# Recognition of a fungal cofilin by a nanobody

Target, cofilin from the Fusarium fujikuroi species complex: MSVCEDVSPDCPTVLAQLRDDKKFKYIIYKVVNGMLVTETTAVDGVWDDLKERLLSEHPRFPAFAIYDFGEDYQHKLALISWCPDTAPPRIKMAQKSNQTFLKRMLDSPSIDILASDEADLDEGPILEHLDKL

Starting binder, a nanobody (VHH) of 121 residues: QVQLQESGGGLVQAGGSLRLSCAASGRTYIILRMGWFRQAPGTEREFVAAINRYLDSTYYADSVKGRFTISIDKAKNTVYLQMNSLKPEDTAVYYCAAALSMRPDAPYDYWGQGTQVTVSS

Modelled complex:
Amino acid sequence: MSVCEDVSPDCPTVLAQLRDDKKFKYIIYKVVNGMLVTETTAVDGVWDDLKERLLSEHPRFPAFAIYDFGEDYQHKLALISWCPDTAPPRIKMAQKSNQTFLKRMLDSPSIDILASDEADLDEGPILEHLDKL
Amino acid sequence: QVQLQESGGGLVQAGGSLRLSCAASGRTYIILRMGWFRQAPGTEREFVAAINRYLDSTYYADSVKGRFTISIDKAKNTVYLQMNSLKPEDTAVYYCAAALSMRPDAPYDYWGQGTQVTVSS
């Protein structure tokens, strides 16, 4: 199932740990059989580490990521909605519905990134945008 | 690690109104659905109403549709039950419940202590 019908209890738990406790640098979520589940948590790393995971582990299927830009950016959070261009149209539509749910669960990220290829994950333009916030 | 505290119960005449409140505390971010149940003496606990925290869906028992309204204040982690046109049959202990699943048929994981509602004829 592509559309999120429920959430594993660990998803809001790890989000609170990232947001409130600054425990994680980033989280990757995926939808499996209608359930949002946590795929990865990372206690440290940089943007390119997240980018490499999305490209290598999700070349044909969507994922969501939450990334904390750290103290230099007042811990602004990004929601990254990754849906590669090769995904079928039904999967792309489900991803948009799931993004709406994720934005509500996150209580509106500082930046919302819709990414379908490697260029959409280039850090430079994203940091330029964050500097204007 | 979630605590639920009901308030707003009391004695009211038939045709009257009451508003129940349920404040959630502790690890409230894990709560995905909240609801109200009630139990009269000698009966089984019955479903009254439920609301999803992050979706626009509400559910009501047939016996209360049109009379009761459930709502949520996400910022205060508080769910409300507005009870209008009350009947003596609505007399019960009302329990707040919280679930870690968005599915309407999933069980509730946390329960409050209950608040008494008494509707006199």

The site on cofilin combines helical surface with exposed loops. One helical stretch presents Pro9, Pro12, Thr13 and Ala16, and another presents Thr100, Phe101, Arg104 and Met105. The loop from Glu5 to Ser8 contains the acidic pair Glu5 and Asp6 and the nonpolar Val7. Asn33, Gly34 and the strand residue Met35 complete the site.

Residues are numbered sequentially along each chain, without an antibody numbering scheme. In the starting nanobody, Tyr29 and Leu32 of CDR1 meet the target's Pro12 helix and Val7, respectively. Tyr54 and Asp56 of CDR2 face the target's Phe101 helix, while Ser101 and Met102 of CDR3 hydrogen-bond to the target's Asp6.

All structures and effects on binding described here come from a predictive model, and none from laboratory measurement. Each variant is made from, and compared with, the best design so far, called the template. Mutations always refer to the nanobody.

## 1. R103N

Replacing Arg103 in CDR3 with asparagine is expected to give a weaker binder. The arginine lies at the edge of the target's Glu5 and Asp6, whereas asparagine only grazes Asp6. A long, positively charged side chain probably suits this acidic loop even without close contact. The binder's Leu55 gains contact with the target's Phe101, but the template keeps its arginine.

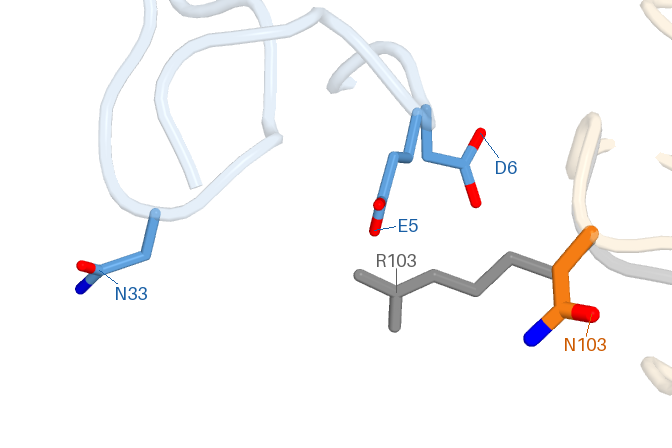
R103N near the target's Glu5, Asp6 and Asn33, with the old side chain in gray, the new one in orange and target residues in blue. In every panel, a dashed line is a polar contact in that particular model; the text follows the consensus of the predictions, so the two can differ.

## 2. Y54K

With lysine in place of Tyr54 in CDR2, the nanobody is expected to be a much weaker binder. The tyrosine rests against the target's Phe101, Arg104 and Met105, and its backbone hydrogen-bonds to Arg104. The variant cannot be placed reliably on the target. Lysine lacks a broad ring to cover this surface and would bring a positive charge near Arg104, either of which could contribute. Tyr54 stays.

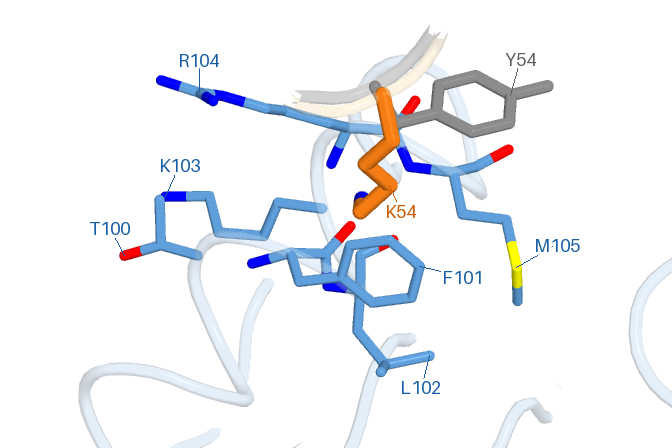
Y54K laid onto the template's pose, beside target residues Thr100 to Met105.

## 3. Y29S

Serine at position 29 of CDR1 is also expected to make a far weaker binder. Tyr29 lies across the target's Pro12, Thr13 and Ala16, and without it no dependable binding arrangement emerges. These small helical residues offer a largely nonpolar surface that an aromatic ring can cover, and serine is probably too short and polar to do so. The mutation is dropped.

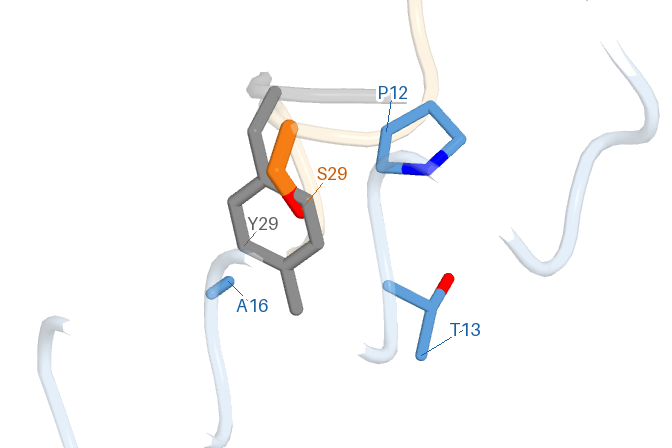
Y29S opposite the target's Pro12, Thr13 and Ala16.

## 4. I30V/S101Y

Together, I30V in CDR1 and S101Y in CDR3 yield what is expected to be a stronger binder. The binder's Ser101 offers a hydrogen bond to the target's Asp6, while the tyrosine that replaces it fits against Asp6, Pro9 and Met35. Position 30 remains peripheral: isoleucine skims the target's Pro9, Pro12 and Thr13, and valine only the last two.

Elsewhere in the binder, Leu55 meets the target's Phe101, Leu100 meets Pro9, and the backbone of Arg103 hydrogen-bonds to Asp6, although Tyr29 loses its close contact with Pro12. The added aromatic surface is a plausible source of the gain, but neither mutation is tested alone. Both enter the template.

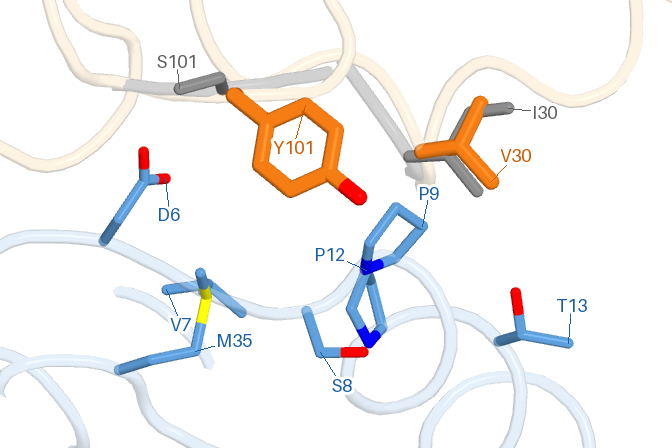
S101Y and I30V with the target's Asp6 to Pro9, Pro12, Thr13 and Met35.

## 5. L32A

When Leu32 in CDR1 is shortened to alanine, the result is expected to be a much stronger binder. The leucine touches the target's Val7, whereas alanine makes no lasting contact with cofilin. The binder's Met102 gains contact with the target's Glu5, and its Tyr54 gives up packing against Arg104.

These changes do not readily explain so large a gain. One possibility is that removing bulk lets the surrounding loops settle more favorably. This variant becomes the template, and in it the binder's Tyr54 lies against the target's Val7 as well as Phe101 and Met105.

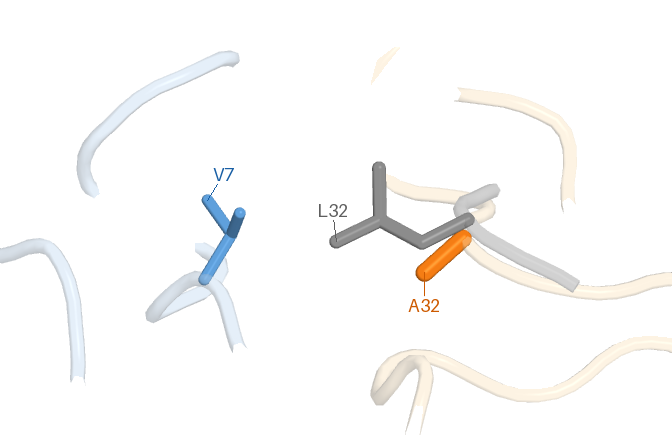
L32A beside the target's Val7.

## 6. Y29D

A far weaker binder is expected when Tyr29 becomes aspartate. In the current template the ring covers the target's Pro12, Thr13 and Ala16, but aspartate makes only glancing contact with Pro12 and Ala16. As with serine, the likely cause is lost coverage of the helix, and here the carboxylate also finds no charged partner. The template is unchanged.

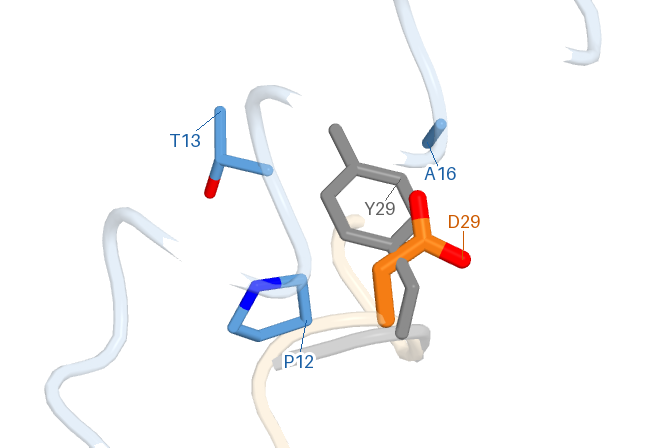
Y29D against the target's Pro12, Thr13 and Ala16.

## 7. L55W/M102R

The variant combining L55W in CDR2 with M102R in CDR3 is expected to be a much weaker binder. Leu55 contacts the target's Phe101 and forms a backbone hydrogen bond to Arg104. Tryptophan loses that bond but spreads over Cys4, Glu5, Asp6, Val7 and Phe101. The binder's Met102 lies against the target's Glu5, Asp6 and Phe101; arginine gives up this packing, keeps the backbone hydrogen bond to Asp6 and adds a hydrogen bond to the backbone of Glu5. The binder's Asp56 regains a salt bridge with the target's Arg104, present at the start but absent from the template.

The bulky tryptophan may intrude on the acidic loop, or the methionine's nonpolar contacts may be hard to replace. The two effects cannot be separated, and neither mutation is kept.

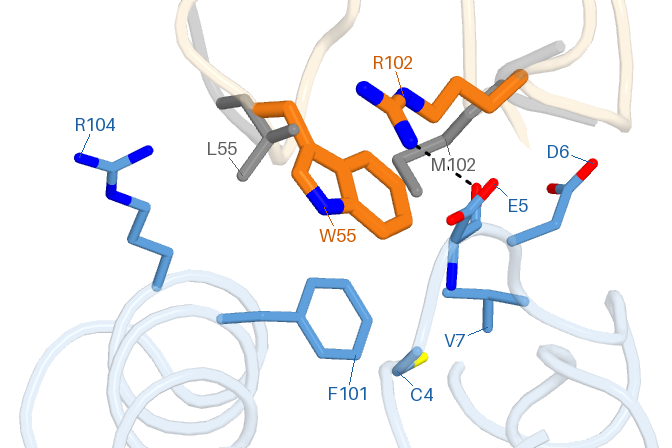
L55W and M102R among the target's Cys4 to Val7, Phe101 and Arg104.

## 8. Y29W/Y54L

Changing Tyr29 to tryptophan and Tyr54 to leucine is expected to produce a far weaker binder. Trp29 still covers the target's Pro12 and Ala16 but no longer Thr13. Leu54 makes a backbone hydrogen bond to the target's Arg104, without the tyrosine's contacts to Val7, Phe101 and Met105. The binder's Asp56 pairs with Arg104, while its Arg103 loses the salt bridge that it makes with the target's Asp6 in the template.

Both replacements are hydrophobic, which suggests that shape matters too, although the loss cannot be assigned to either position. Both tyrosines remain.

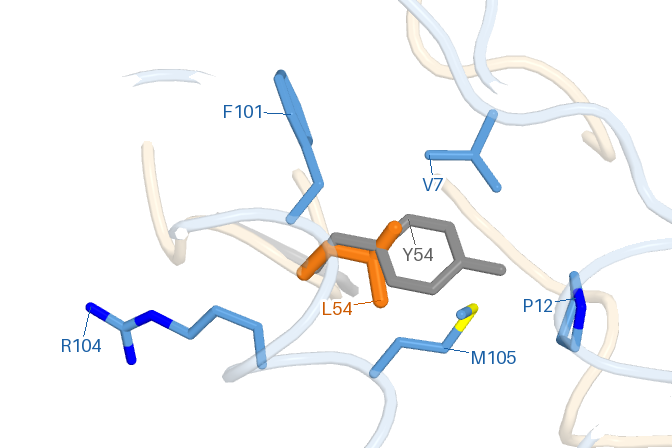
Y54L with the target's Val7, Pro12, Phe101, Arg104 and Met105.

## 9. Y54R/R103K

Y54R in CDR2, paired with R103K in CDR3, is expected to be a weaker binder than the template. Arg54 hydrogen-bonds through its backbone to the target's Arg104 but leaves Val7, Phe101 and Met105 without the tyrosine's cover. Lys103 retains the backbone hydrogen bond to the target's Asp6, yet loses the arginine's packing and salt bridge there. The binder's Asp56 again pairs with the target's Arg104, and Met102 loses contact with Glu5.

Preserving the charge at position 103 does not preserve the ion pair in this variant, perhaps because lysine lacks arginine's reach and flat guanidinium group. Either mutation could account for the decline, and both are discarded.

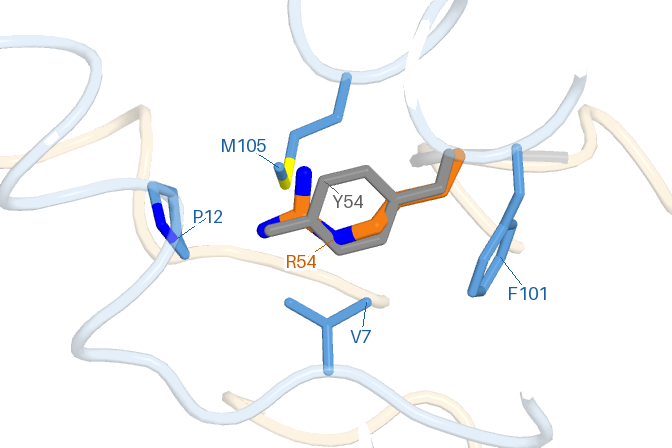
Y54R near the target's Val7, Pro12, Phe101 and Met105.

## 10. N52V

With valine replacing Asn52 in CDR2, the nanobody is expected to bind about as well as before. Neither side chain makes sustained contact with cofilin, which probably explains the tolerance. The binder's Met102 loses contact with the target's Glu5 at no evident cost. The template retains Asn52.

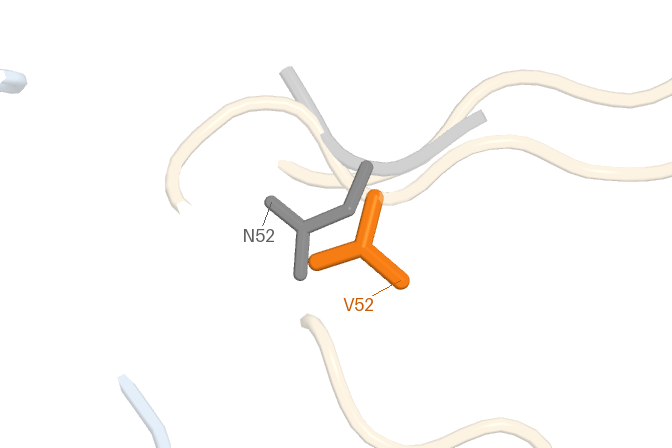
N52V, with no target residue close enough to be drawn.

## 11. Y54N/D56T

The two CDR2 mutations Y54N and D56T are expected to leave a much weaker binder. In the template, Tyr54 covers the target's Val7, Phe101 and Met105, while Asp56 has no persistent partner. The variant's position on cofilin is too uncertain for contacts to be assigned. Loss of the ring would fit the earlier replacements of Tyr54, but removing an acidic residue near the target's Arg104 may also matter. The pair is set aside.

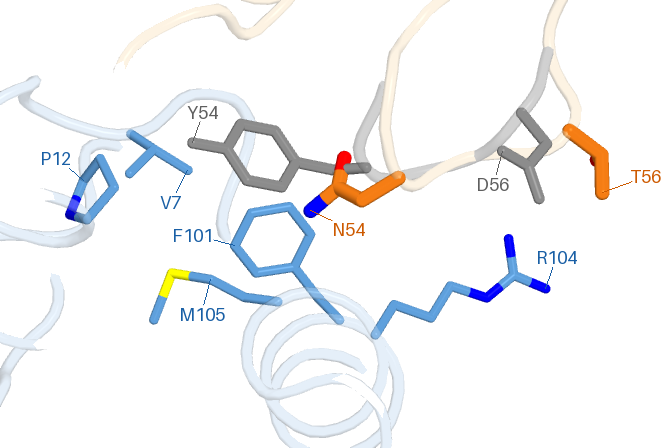
Y54N and D56T laid onto the template's pose, with the target's Val7, Pro12, Phe101, Arg104 and Met105.

## 12. V30P/Y101W

Proline at position 30 and tryptophan at position 101 make what is expected to be a far weaker binder. In the template, Val30 brushes the target's Pro9, Pro12 and Thr13, and Tyr101 nestles against Asp6, Pro9 and Met35. No trustworthy complex is obtained for the variant. Proline may distort the CDR1 backbone next to Tyr29, or tryptophan may be too large for the tyrosine's place. Neither is carried forward.

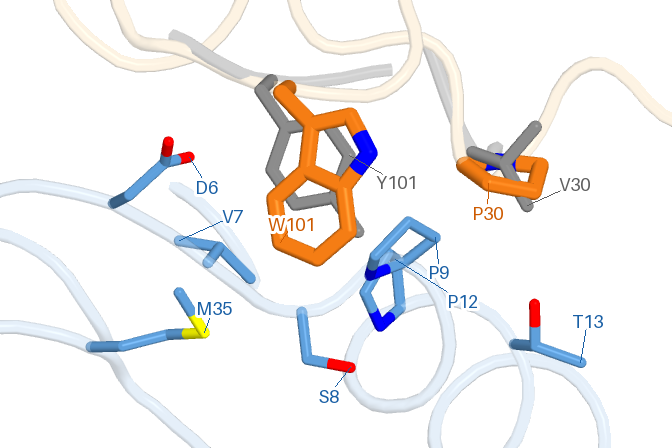
Y101W and V30P with the target's Asp6 to Pro9, Pro12, Thr13 and Met35.

## 13. L100I

Exchanging Leu100 in CDR3 for its isomer isoleucine is expected to give a weaker binder. Both side chains rest on the target's Pro9, so the contacts do not explain the difference. Isoleucine branches closer to the backbone, which might alter the fit or the loop's preferred shape. Leucine stays.

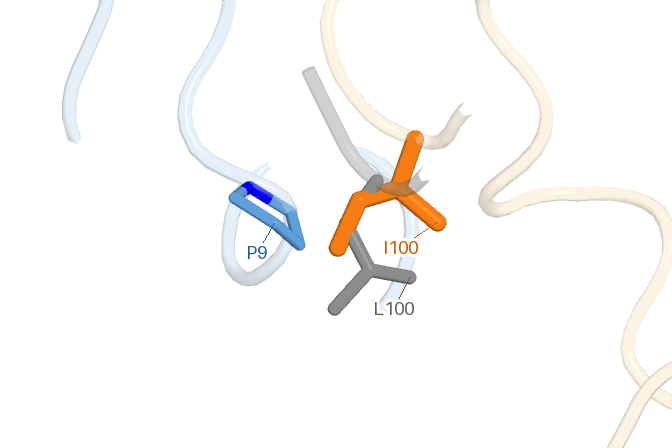
L100I against the target's Pro9.

## 14. L55V

A stronger binder is expected when Leu55 in CDR2 is trimmed to valine. Valine keeps the contact with the target's Phe101, though the backbone hydrogen bond to Arg104 is lost. The binder's Arg53 gains a hydrogen bond to the backbone of the target's Met105, and Asp56 forms its salt bridge with Arg104. Met102 of the binder loses contact with the target's Glu5.

The smaller side chain may let CDR2 sit better against the helix. The salt bridge alone is an uncertain explanation, since it also appears in variants predicted to be weaker. L55V joins the template.

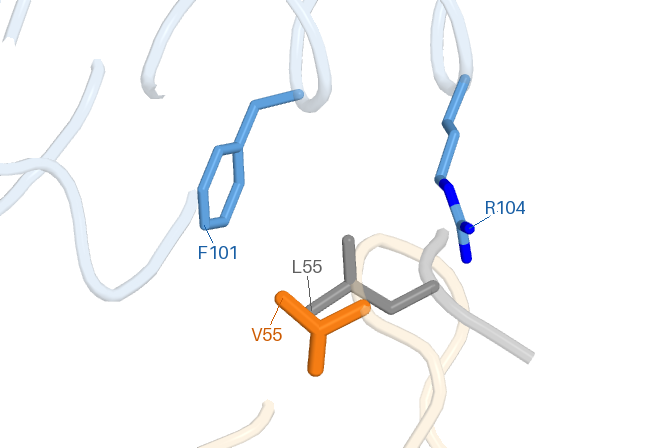
L55V beside the target's Phe101 and Arg104.

## 15. Y29V

With valine replacing Tyr29, the design is expected to be a much weaker binder. The tyrosine's close fit over the target's Pro12, Thr13 and Ala16 dwindles to marginal contact, and the binder's Arg53 loses its hydrogen bond to the target's Met105. Valine is nonpolar, so this result, together with those for serine and aspartate, suggests that the helix needs the reach and breadth of the ring. Tyr29 is retained.

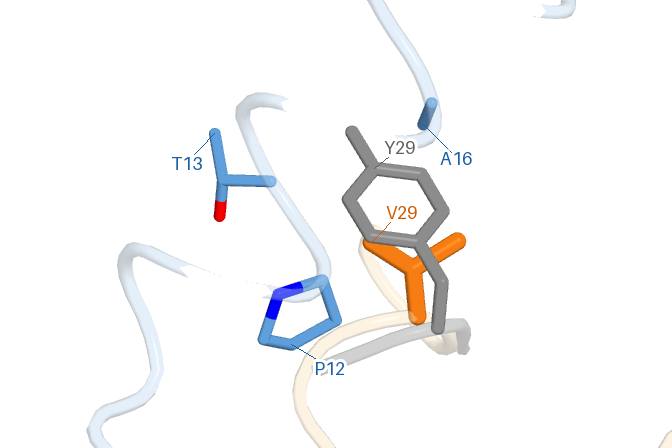
Y29V opposite the target's Pro12, Thr13 and Ala16.

## The resulting design

The best design is variant 14, which carries I30V/L32A/L55V/S101Y. It is expected to be a much stronger binder than the starting nanobody, and its interface is modelled with confidence.

Final sequence: QVQLQESGGGLVQAGGSLRLSCAASGRTYVIARMGWFRQAPGTEREFVAAINRYVDSTYYADSVKGRFTISIDKAKNTVYLQMNSLKPEDTAVYYCAAALYMRPDAPYDYWGQGTQVTVSS

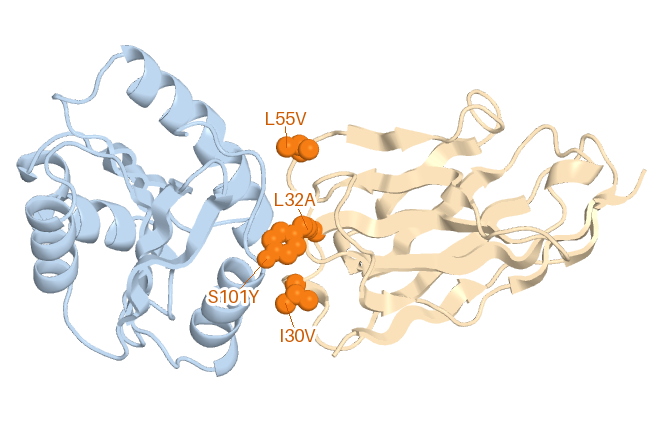
The whole final complex, with cofilin in pale blue, the nanobody in pale orange and side chains that differ from the start as orange spheres.

## What this cofilin site asks of a binder

The predictions favor an interface built on three binder tyrosines. Tyr29 covers the target's Pro12, Thr13 and Ala16; Tyr54 covers Val7, Phe101 and Met105; and Tyr101 fits against Asp6, Pro9 and Met35. The evidence is strongest for positions 29 and 54, since position 101 changes only alongside position 30.

In CDR3, the favored design places Leu100 on the target's Pro9 and Met102 against Asp6 and Phe101. The backbones of binder residues 102 and 103 hydrogen-bond to Asp6, and Arg103 adds a salt bridge to it. Smaller side chains are preferred at two positions: alanine at 32 and valine at 55, the latter still touching the target's Phe101.

Polar contacts complete the modelled interface, with the binder's Arg27 bonding to the target's Thr13, Arg53 to the backbone of Met105, and Asp56 to Arg104. The binder's framework residue Lys74 also lies near Arg104, a possible repulsion that remains untested.

The predictions argue against small side chains at position 29, loss of the ring at 54, isoleucine at 100 and asparagine at 103. Tryptophan at 29, 55 or 101, proline at 30, arginine at 102 and lysine at 103 also call for caution, although each is seen only with a second mutation. Overall, they favor well-fitted rings over the nonpolar patches, an arginine at the acidic loop, and modest side chains at positions 32 and 55.